# Nanobody design against an EfeO-type cupredoxin-like protein

The target was an EfeO-type cupredoxin-like domain-containing protein from Chloroflexota, possibly a single domain of it.

Target sequence: MKRWVMAGILGGAIAAAAACGTTAESDSEASQPADVVIHVSLKNVRFTPSVIDIPAGKTVRINVTNHDATEHDLLVHDLKIEKLGAATGAHHAGATENMLVVHTAANGSGSITFRADEKGTYAFNCTIPGHKDAGMVGTLTVS

Starting nanobody (both chains are numbered sequentially): QVQLQESGGGLVQAGGSLRLSCAASGNTSSLDIMGWYRQAPGKEREFVAAIRSDGRAIYADSVKGRFTISRDNAKNTVYLQMNSLKPEDTAVYYCASLAPEYWGQGTQVTVSS

Structure prediction before any mutation:
Amino acid sequence: MKRWVMAGILGGAIAAAAACGTTAESDSEASQPADVVIHVSLKNVRFTPSVIDIPAGKTVRINVTNHDATEHDLLVHDLKIEKLGAATGAHHAGATENMLVVHTAANGSGSITFRADEKGTYAFNCTIPGHKDAGMVGTLTVS
Amino acid sequence: QVQLQESGGGLVQAGGSLRLSCAASGNTSSLDIMGWYRQAPGKEREFVAAIRSDGRAIYADSVKGRFTISRDNAKNTVYLQMNSLKPEDTAVYYCASLAPEYWGQGTQVTVSS
């Protein structure tokens, strides 16, 4: 884990209270406000909601809260995104810059702010072994 | 803080039946979805079936109609009834809790032709 990023962010955000940039941090500590905010709960090896709709070309934030005593992720397949700010949560091995993925530790949380331009319907699932097969799946539509 | 113990494995002729049991002990109040996985020699571990505390079950396509998963919540025990067994069902069968994650030691099932 890279520790220097945490220290830099904390120092900058507090001192810049005179600048409007720090007030928008309720949605993200280092990112712009979102046009759409979606909350996804992970519990009992399921996504709630398991069907997500987002607007093409708008700033979207997905907040993920993991209520299980095991790690989970949310990986959307085949969708290319532009990340808009720092993602939070556990690191997902193999993630590329343009992937829509959020990884959470047991009882943890994560967030991603992004834009997706390509309309379509995309499958998502948890990649922890066995979870997809046990029904931890969903669909995300960009429209 | 949870231990899973499988039983009921063994040798059976093709077309036969076996019933596997998985007894959970320890801090079992947090357990919900439990299931069975299997691993044949030289293959990856694969999903067989899972059952939630409310009785909802899901099966791999390869076992639908032949295998039945069930549970007795009072005994903290999950069962796998395996009917119409085939040689390709030969594997080590593992009981698992998915969230929180626990695994049993496995029980061998061998189906002879």

All structures and binding changes here were computed by a prediction model rather than measured.

## The CDR2 side and its neighbours

Upon R56Q/L98H, the complex with the target was predicted to form far less readily. In the starting nanobody, R56 of CDR2 lay near the like-charged target R46, and L98 of CDR3 grazed target V45, T70, H131 and A134. The mutant could not be placed reliably. A polar ring may have suited that partly hydrophobic spot poorly, but neither replacement was tested alone.

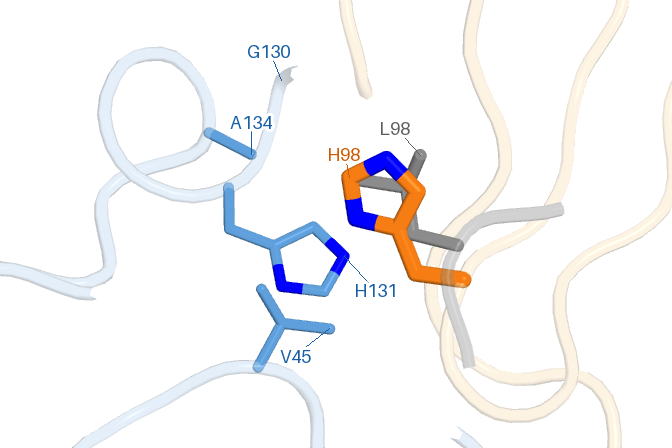
L98H laid onto the earlier pose, with the old side chain gray, the new one orange, and target V45, G130, H131 and A134 blue. These views use one predicted model apiece and draw its polar contacts as dashes; the discussion ignores those that don't recur across predictions.

Modeling suggested that, upon D32N/I58Q, the binder gained affinity for the target. In CDR1, N32 kept the hydrogen bond to target N44, while in CDR2, Q58 rested against target A134 as isoleucine had. The new contact came from the binder's R52, which hydrogen-bonded to the A134 backbone and perhaps explained the gain. This mutant became the baseline.

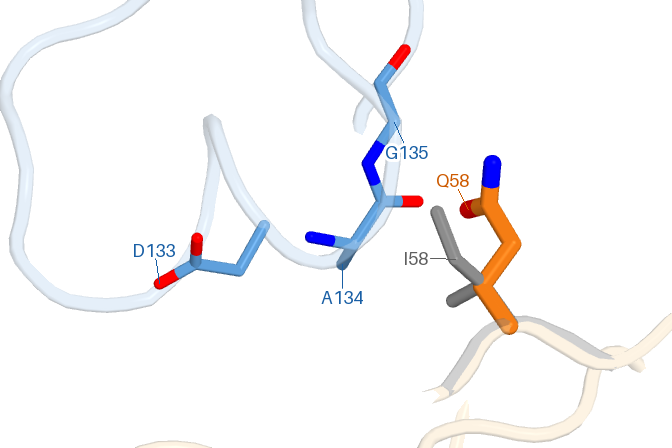
I58Q beside target D133, A134 and G135, with the old binder laid onto the new pose.

Under R52K/P100Y, predicted affinity fell sharply, and the baseline stood. R52 of CDR2 had bonded to the backbone of target N44, V45 and A134 and lain against target R46, whereas P100 of CDR3 only brushed target A69. No dependable pose emerged. Lysine keeps the charge but lacks arginine's branched array of hydrogen-bond donors, a plausible cause, although the bulky tyrosine could also have contributed.

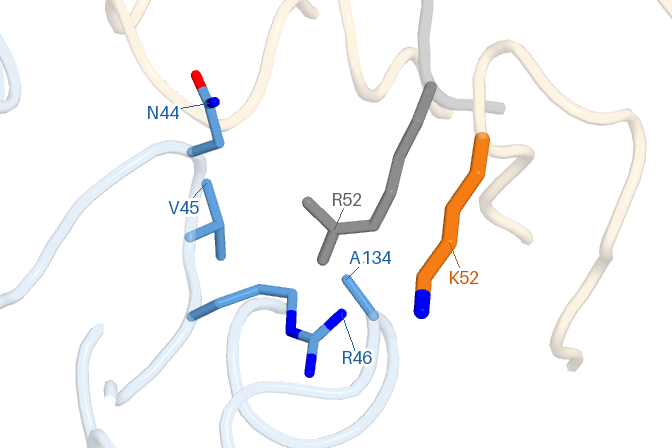
R52K among target N44, V45, R46 and A134.

## CDR3 and the flanking loops

Computed binding under R56F/P100N was improved. F56 touched target R46 only lightly but removed a positive charge beside it. N100 skimmed target A69 and T70, the binder's A99 gained backbone-to-backbone hydrogen bonds with both, and its E101 bonded to T70. Losing the rigid proline may have let CDR3 settle against this loop, though charge relief could have mattered too. Both replacements entered the baseline.

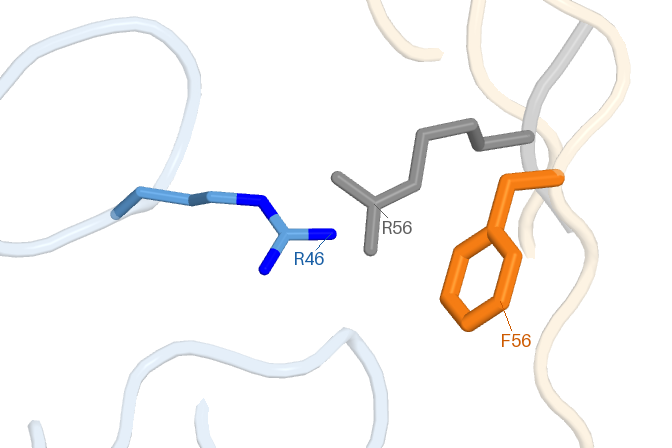
R56F next to target R46.

Upon F56K/L98V/A99V, the modelled complex formed much less readily, and the mutant was dropped. Its position on the target was uncertain. Lysine returned a positive charge to the vicinity of target R46, and V98 shortened a lightly contacting side chain. A99 had sat against target D68, where a branched valine might have disturbed the backbone bonds to target A69 and T70.

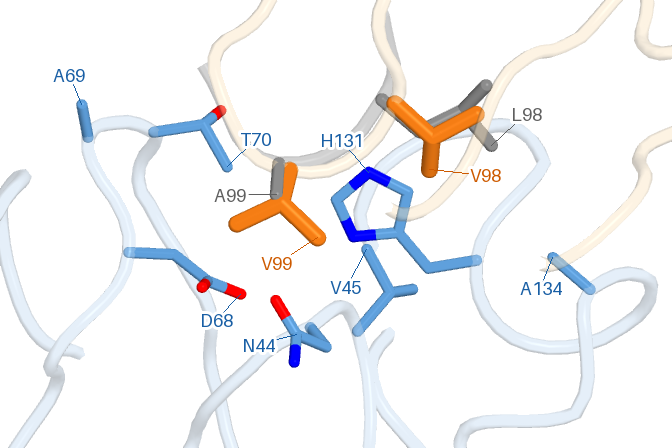
A99V and L98V laid onto the earlier pose, near target V45, D68, A69 and T70.

## Around target N44, V45 and A134

Modeling suggested that, upon I33L/R52E/Q58I, the binder lost much of its affinity, so the baseline stayed. No credible placement was found. Leucine reshaped the CDR1 contact with target V45, and I58 restored the starting residue at target A134. R52E seemed the likeliest cause, since glutamate cannot donate the hydrogen bonds that arginine had made to the target backbone.

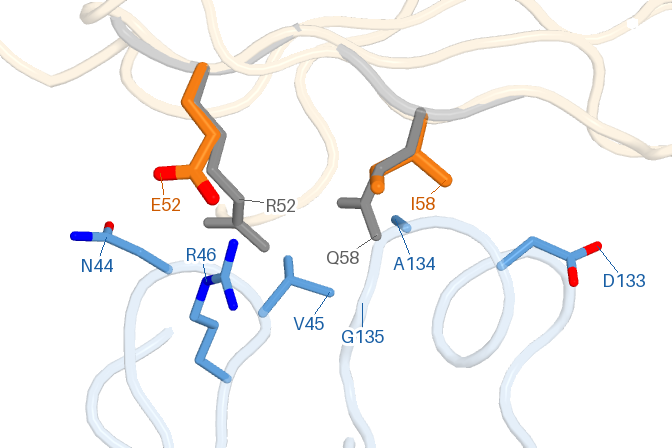
R52E and Q58I laid onto the earlier pose, near target N44, V45, R46 and A134.

Under S30G/N32D, expected affinity held about steady, and the baseline was retained. Position 30 of CDR1 had no lasting target contact as serine or glycine. D32 bonded to and leaned on target N44 just as N32 had, consistent with either side chain accepting a hydrogen bond from its amide.

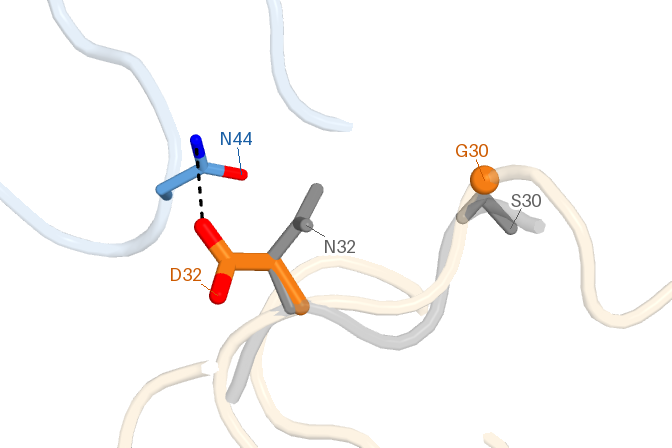
N32D and S30G, with target N44.

Binding under N32D/Q58Y/E101A was predicted to improve. D32 preserved the contacts with target N44, while the broad ring of Y58 covered target G135 as well as A134. In CDR3, A101 gave up the hydrogen bond to target T70 but removed a negative charge near target E71. Since N32D had looked neutral, the gain probably came from the ring, the charge relief or both. This mutant became the baseline.

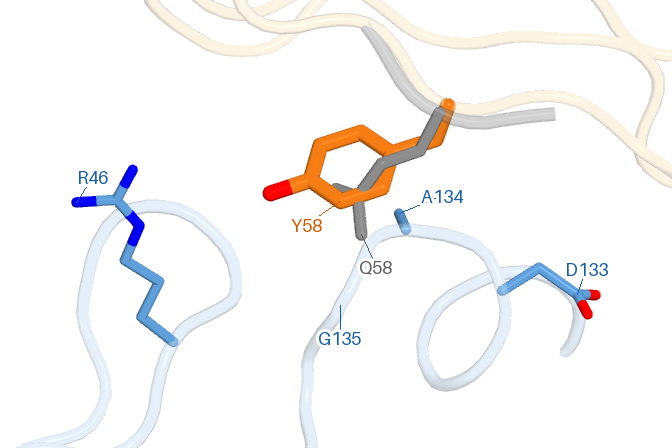
Q58Y beside target R46, D133, A134 and G135.

Upon D32N/R52E/Y58I, the complex was expected to form far less readily, and the baseline was kept. E52 made a salt bridge with target R46 but lost arginine's bonds to the target backbone. N32 no longer bonded to target N44, I58 reached A134 but not G135, and the binder's framework Y37 lost its hold on target P129. The salt bridge apparently could not offset these losses.

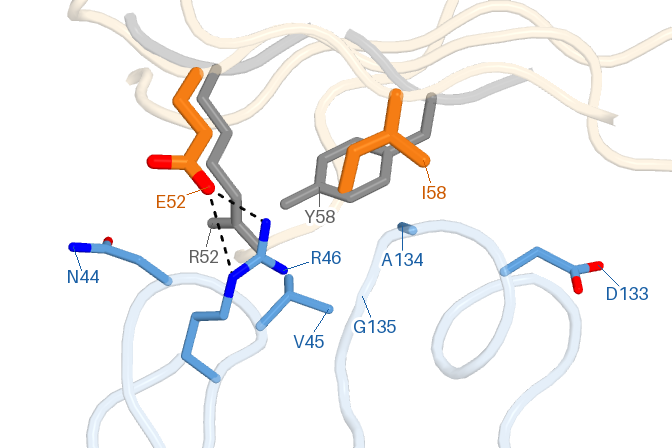
R52E and Y58I among target N44, V45, R46, A134 and G135.

Modeling suggested that, upon Y58R/N100H, the binder lost affinity, leaving the baseline in place. H100 settled against target A69, but R58 contacted only target A134, and the binder's Y37 no longer pressed on target P129. A flexible, charged chain may have covered the small A134 and G135 less well than a flat ring, though the histidine's share was unknown.

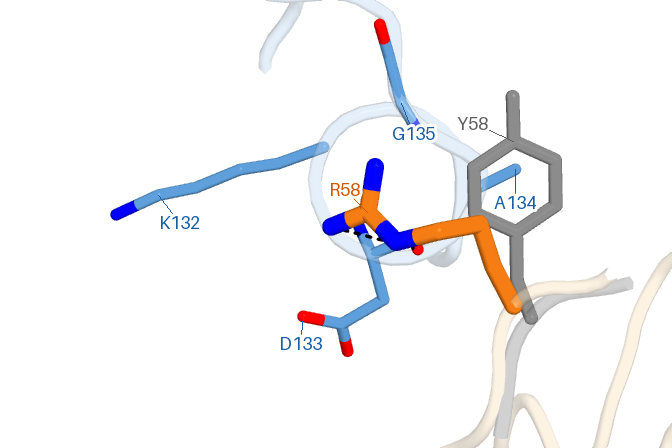
Y58R beside target K132, D133, A134 and G135.

Under R52W/N100L, computed affinity dropped steeply, and neither replacement was kept. The model could not settle on a pose. N100 had made only slight contact with target A69 and T70, so suspicion fell mainly on the rigid tryptophan, which was unlikely to reproduce arginine's bonds to target N44, V45 and A134.

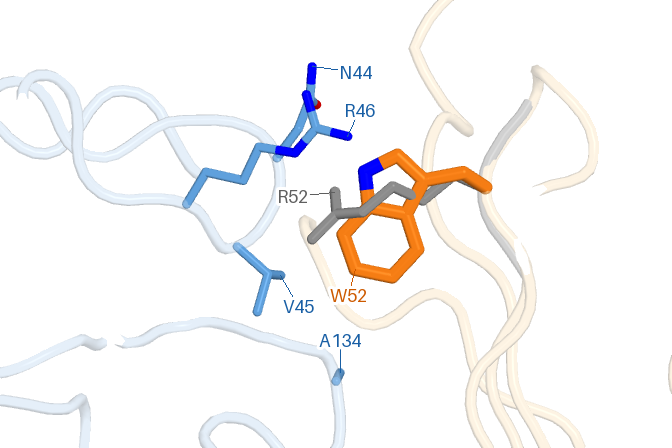
R52W laid onto the earlier pose, among target N44, V45, R46 and A134.

Predicted binding under I33P/R52L/Y58H was severely impaired, and the baseline remained. Some contacts were gained: P33 met target N44 as well as V45, H58 bonded to the backbone of target D133 and A134, and the binder's A50 closed against A134. However, L52 merely grazed target R46 and A134, the binder's D32 lost its bond to N44, and its Y37 drew back from P129. The lost hydrogen bonds around target N44 and V45 seemingly outweighed the additions.

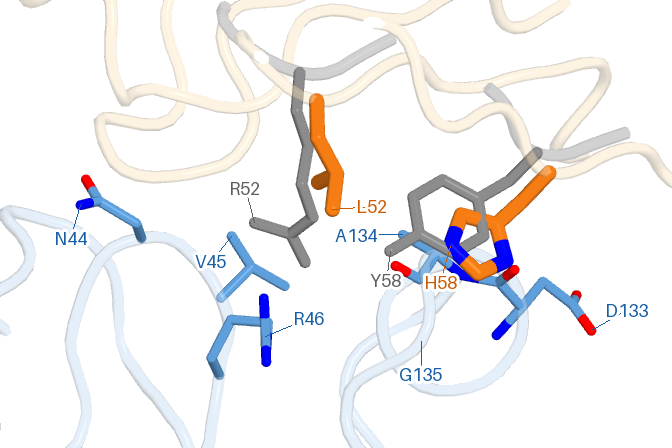
Y58H and R52L among target N44, V45, R46, D133, A134 and G135.

## The CDR1 and CDR2 core and the CDR3 edge

Upon I33W/A50K/Y58R, the modelled complex formed much less readily, and the mutant was set aside. It had no trustworthy pose. I33 had rested on target V45, and A50 of CDR2 had just reached target A134, so much larger side chains may have crowded both spots. Y58R also removed the ring over target A134 and G135.

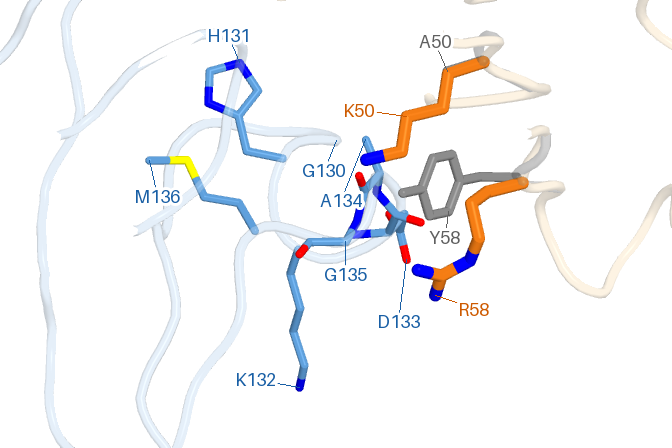
Y58R and A50K laid onto the earlier pose, beside the target stretch from G130 to M136.

Modeling suggested that, upon D32H/I33K/A99L, the binder lost a great deal of affinity, and the baseline held. The binding geometry was unresolved. Histidine replaced the partner of target N44, lysine put a charge by the hydrophobic target V45, and leucine added bulk where alanine had met target D68. Any of these could have been responsible.

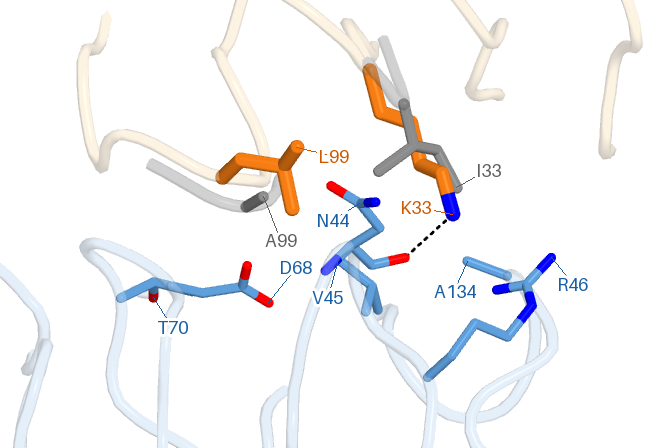
A99L and I33K near target N44, V45, R46, D68 and T70.

Under R52Y/A101T, predicted affinity went far down, so the baseline was unchanged. No convincing pose was obtained. A101 had only brushed target T70, and that position had already accommodated the larger glutamate. The likelier problem was tyrosine, whose hydroxyl could hardly replace arginine's reach across the backbone of target N44, V45 and A134.

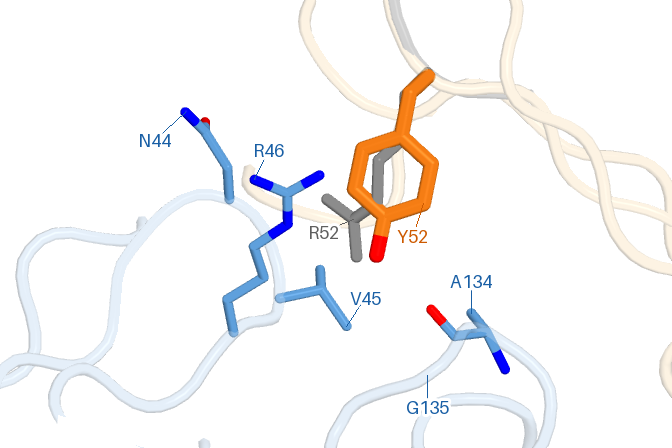
R52Y laid onto the earlier pose, among target N44, V45, R46, A134 and G135.

Computed binding under I33T/A50G/R52A was greatly impaired, and the mutant was not carried forward. The nanobody adopted a different pose, in which T33 had left target V45 and lightly touched target P129, while G50 and A52 made no stable contact. Shrinking these side chains together probably removed the anchors of the baseline orientation.

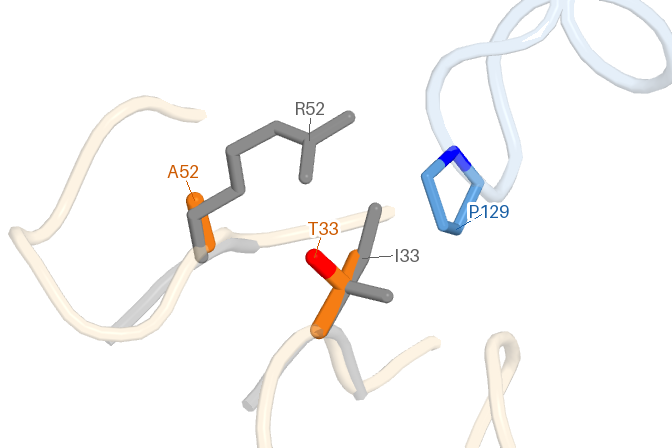
R52A and I33T with target P129, the old binder laid onto the new pose.

## What the target favored

The best design was the baseline set by N32D/Q58Y/E101A, which differed from the start by R56F/I58Y/P100N/E101A. It was predicted to bind far better than the starting nanobody, with a confidently modelled interface.

Final sequence: QVQLQESGGGLVQAGGSLRLSCAASGNTSSLDIMGWYRQAPGKEREFVAAIRSDGFAYYADSVKGRFTISRDNAKNTVYLQMNSLKPEDTAVYYCASLANAYWGQGTQVTVSS

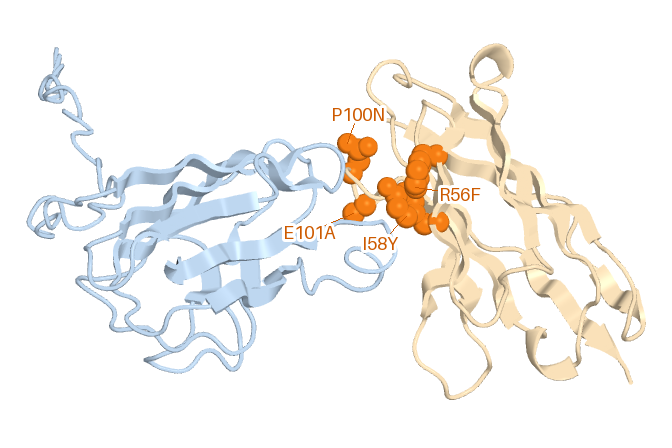
The whole final complex, with the target pale blue, the binder pale orange and the side chains that differ from the start as orange spheres.

The predictions favored arginine at binder position 52, bonding to the backbone of target N44, V45 and A134 despite the like charge of target R46. Every mutant lacking it fared far worse, although each carried other replacements. Beside it, they favored aspartate or asparagine at 32 for target N44, isoleucine at 33 for target V45, and tyrosine at 58 over target A134 and G135. The binder's framework, never varied, supplied Y37 against target P129 and G130, and F47 against target G130, D133 and A134.

In CDR3, the preferred arrangement was a small A99 against target D68, its backbone paired with target A69 and T70, followed by asparagine and alanine. On the evidence of combined replacements, the predictions argued against like charges at binder position 56 near target R46 and at 101 near target E71, added bulk at 33, 50 or 99, and trading the backbone bonds of R52 for a salt bridge.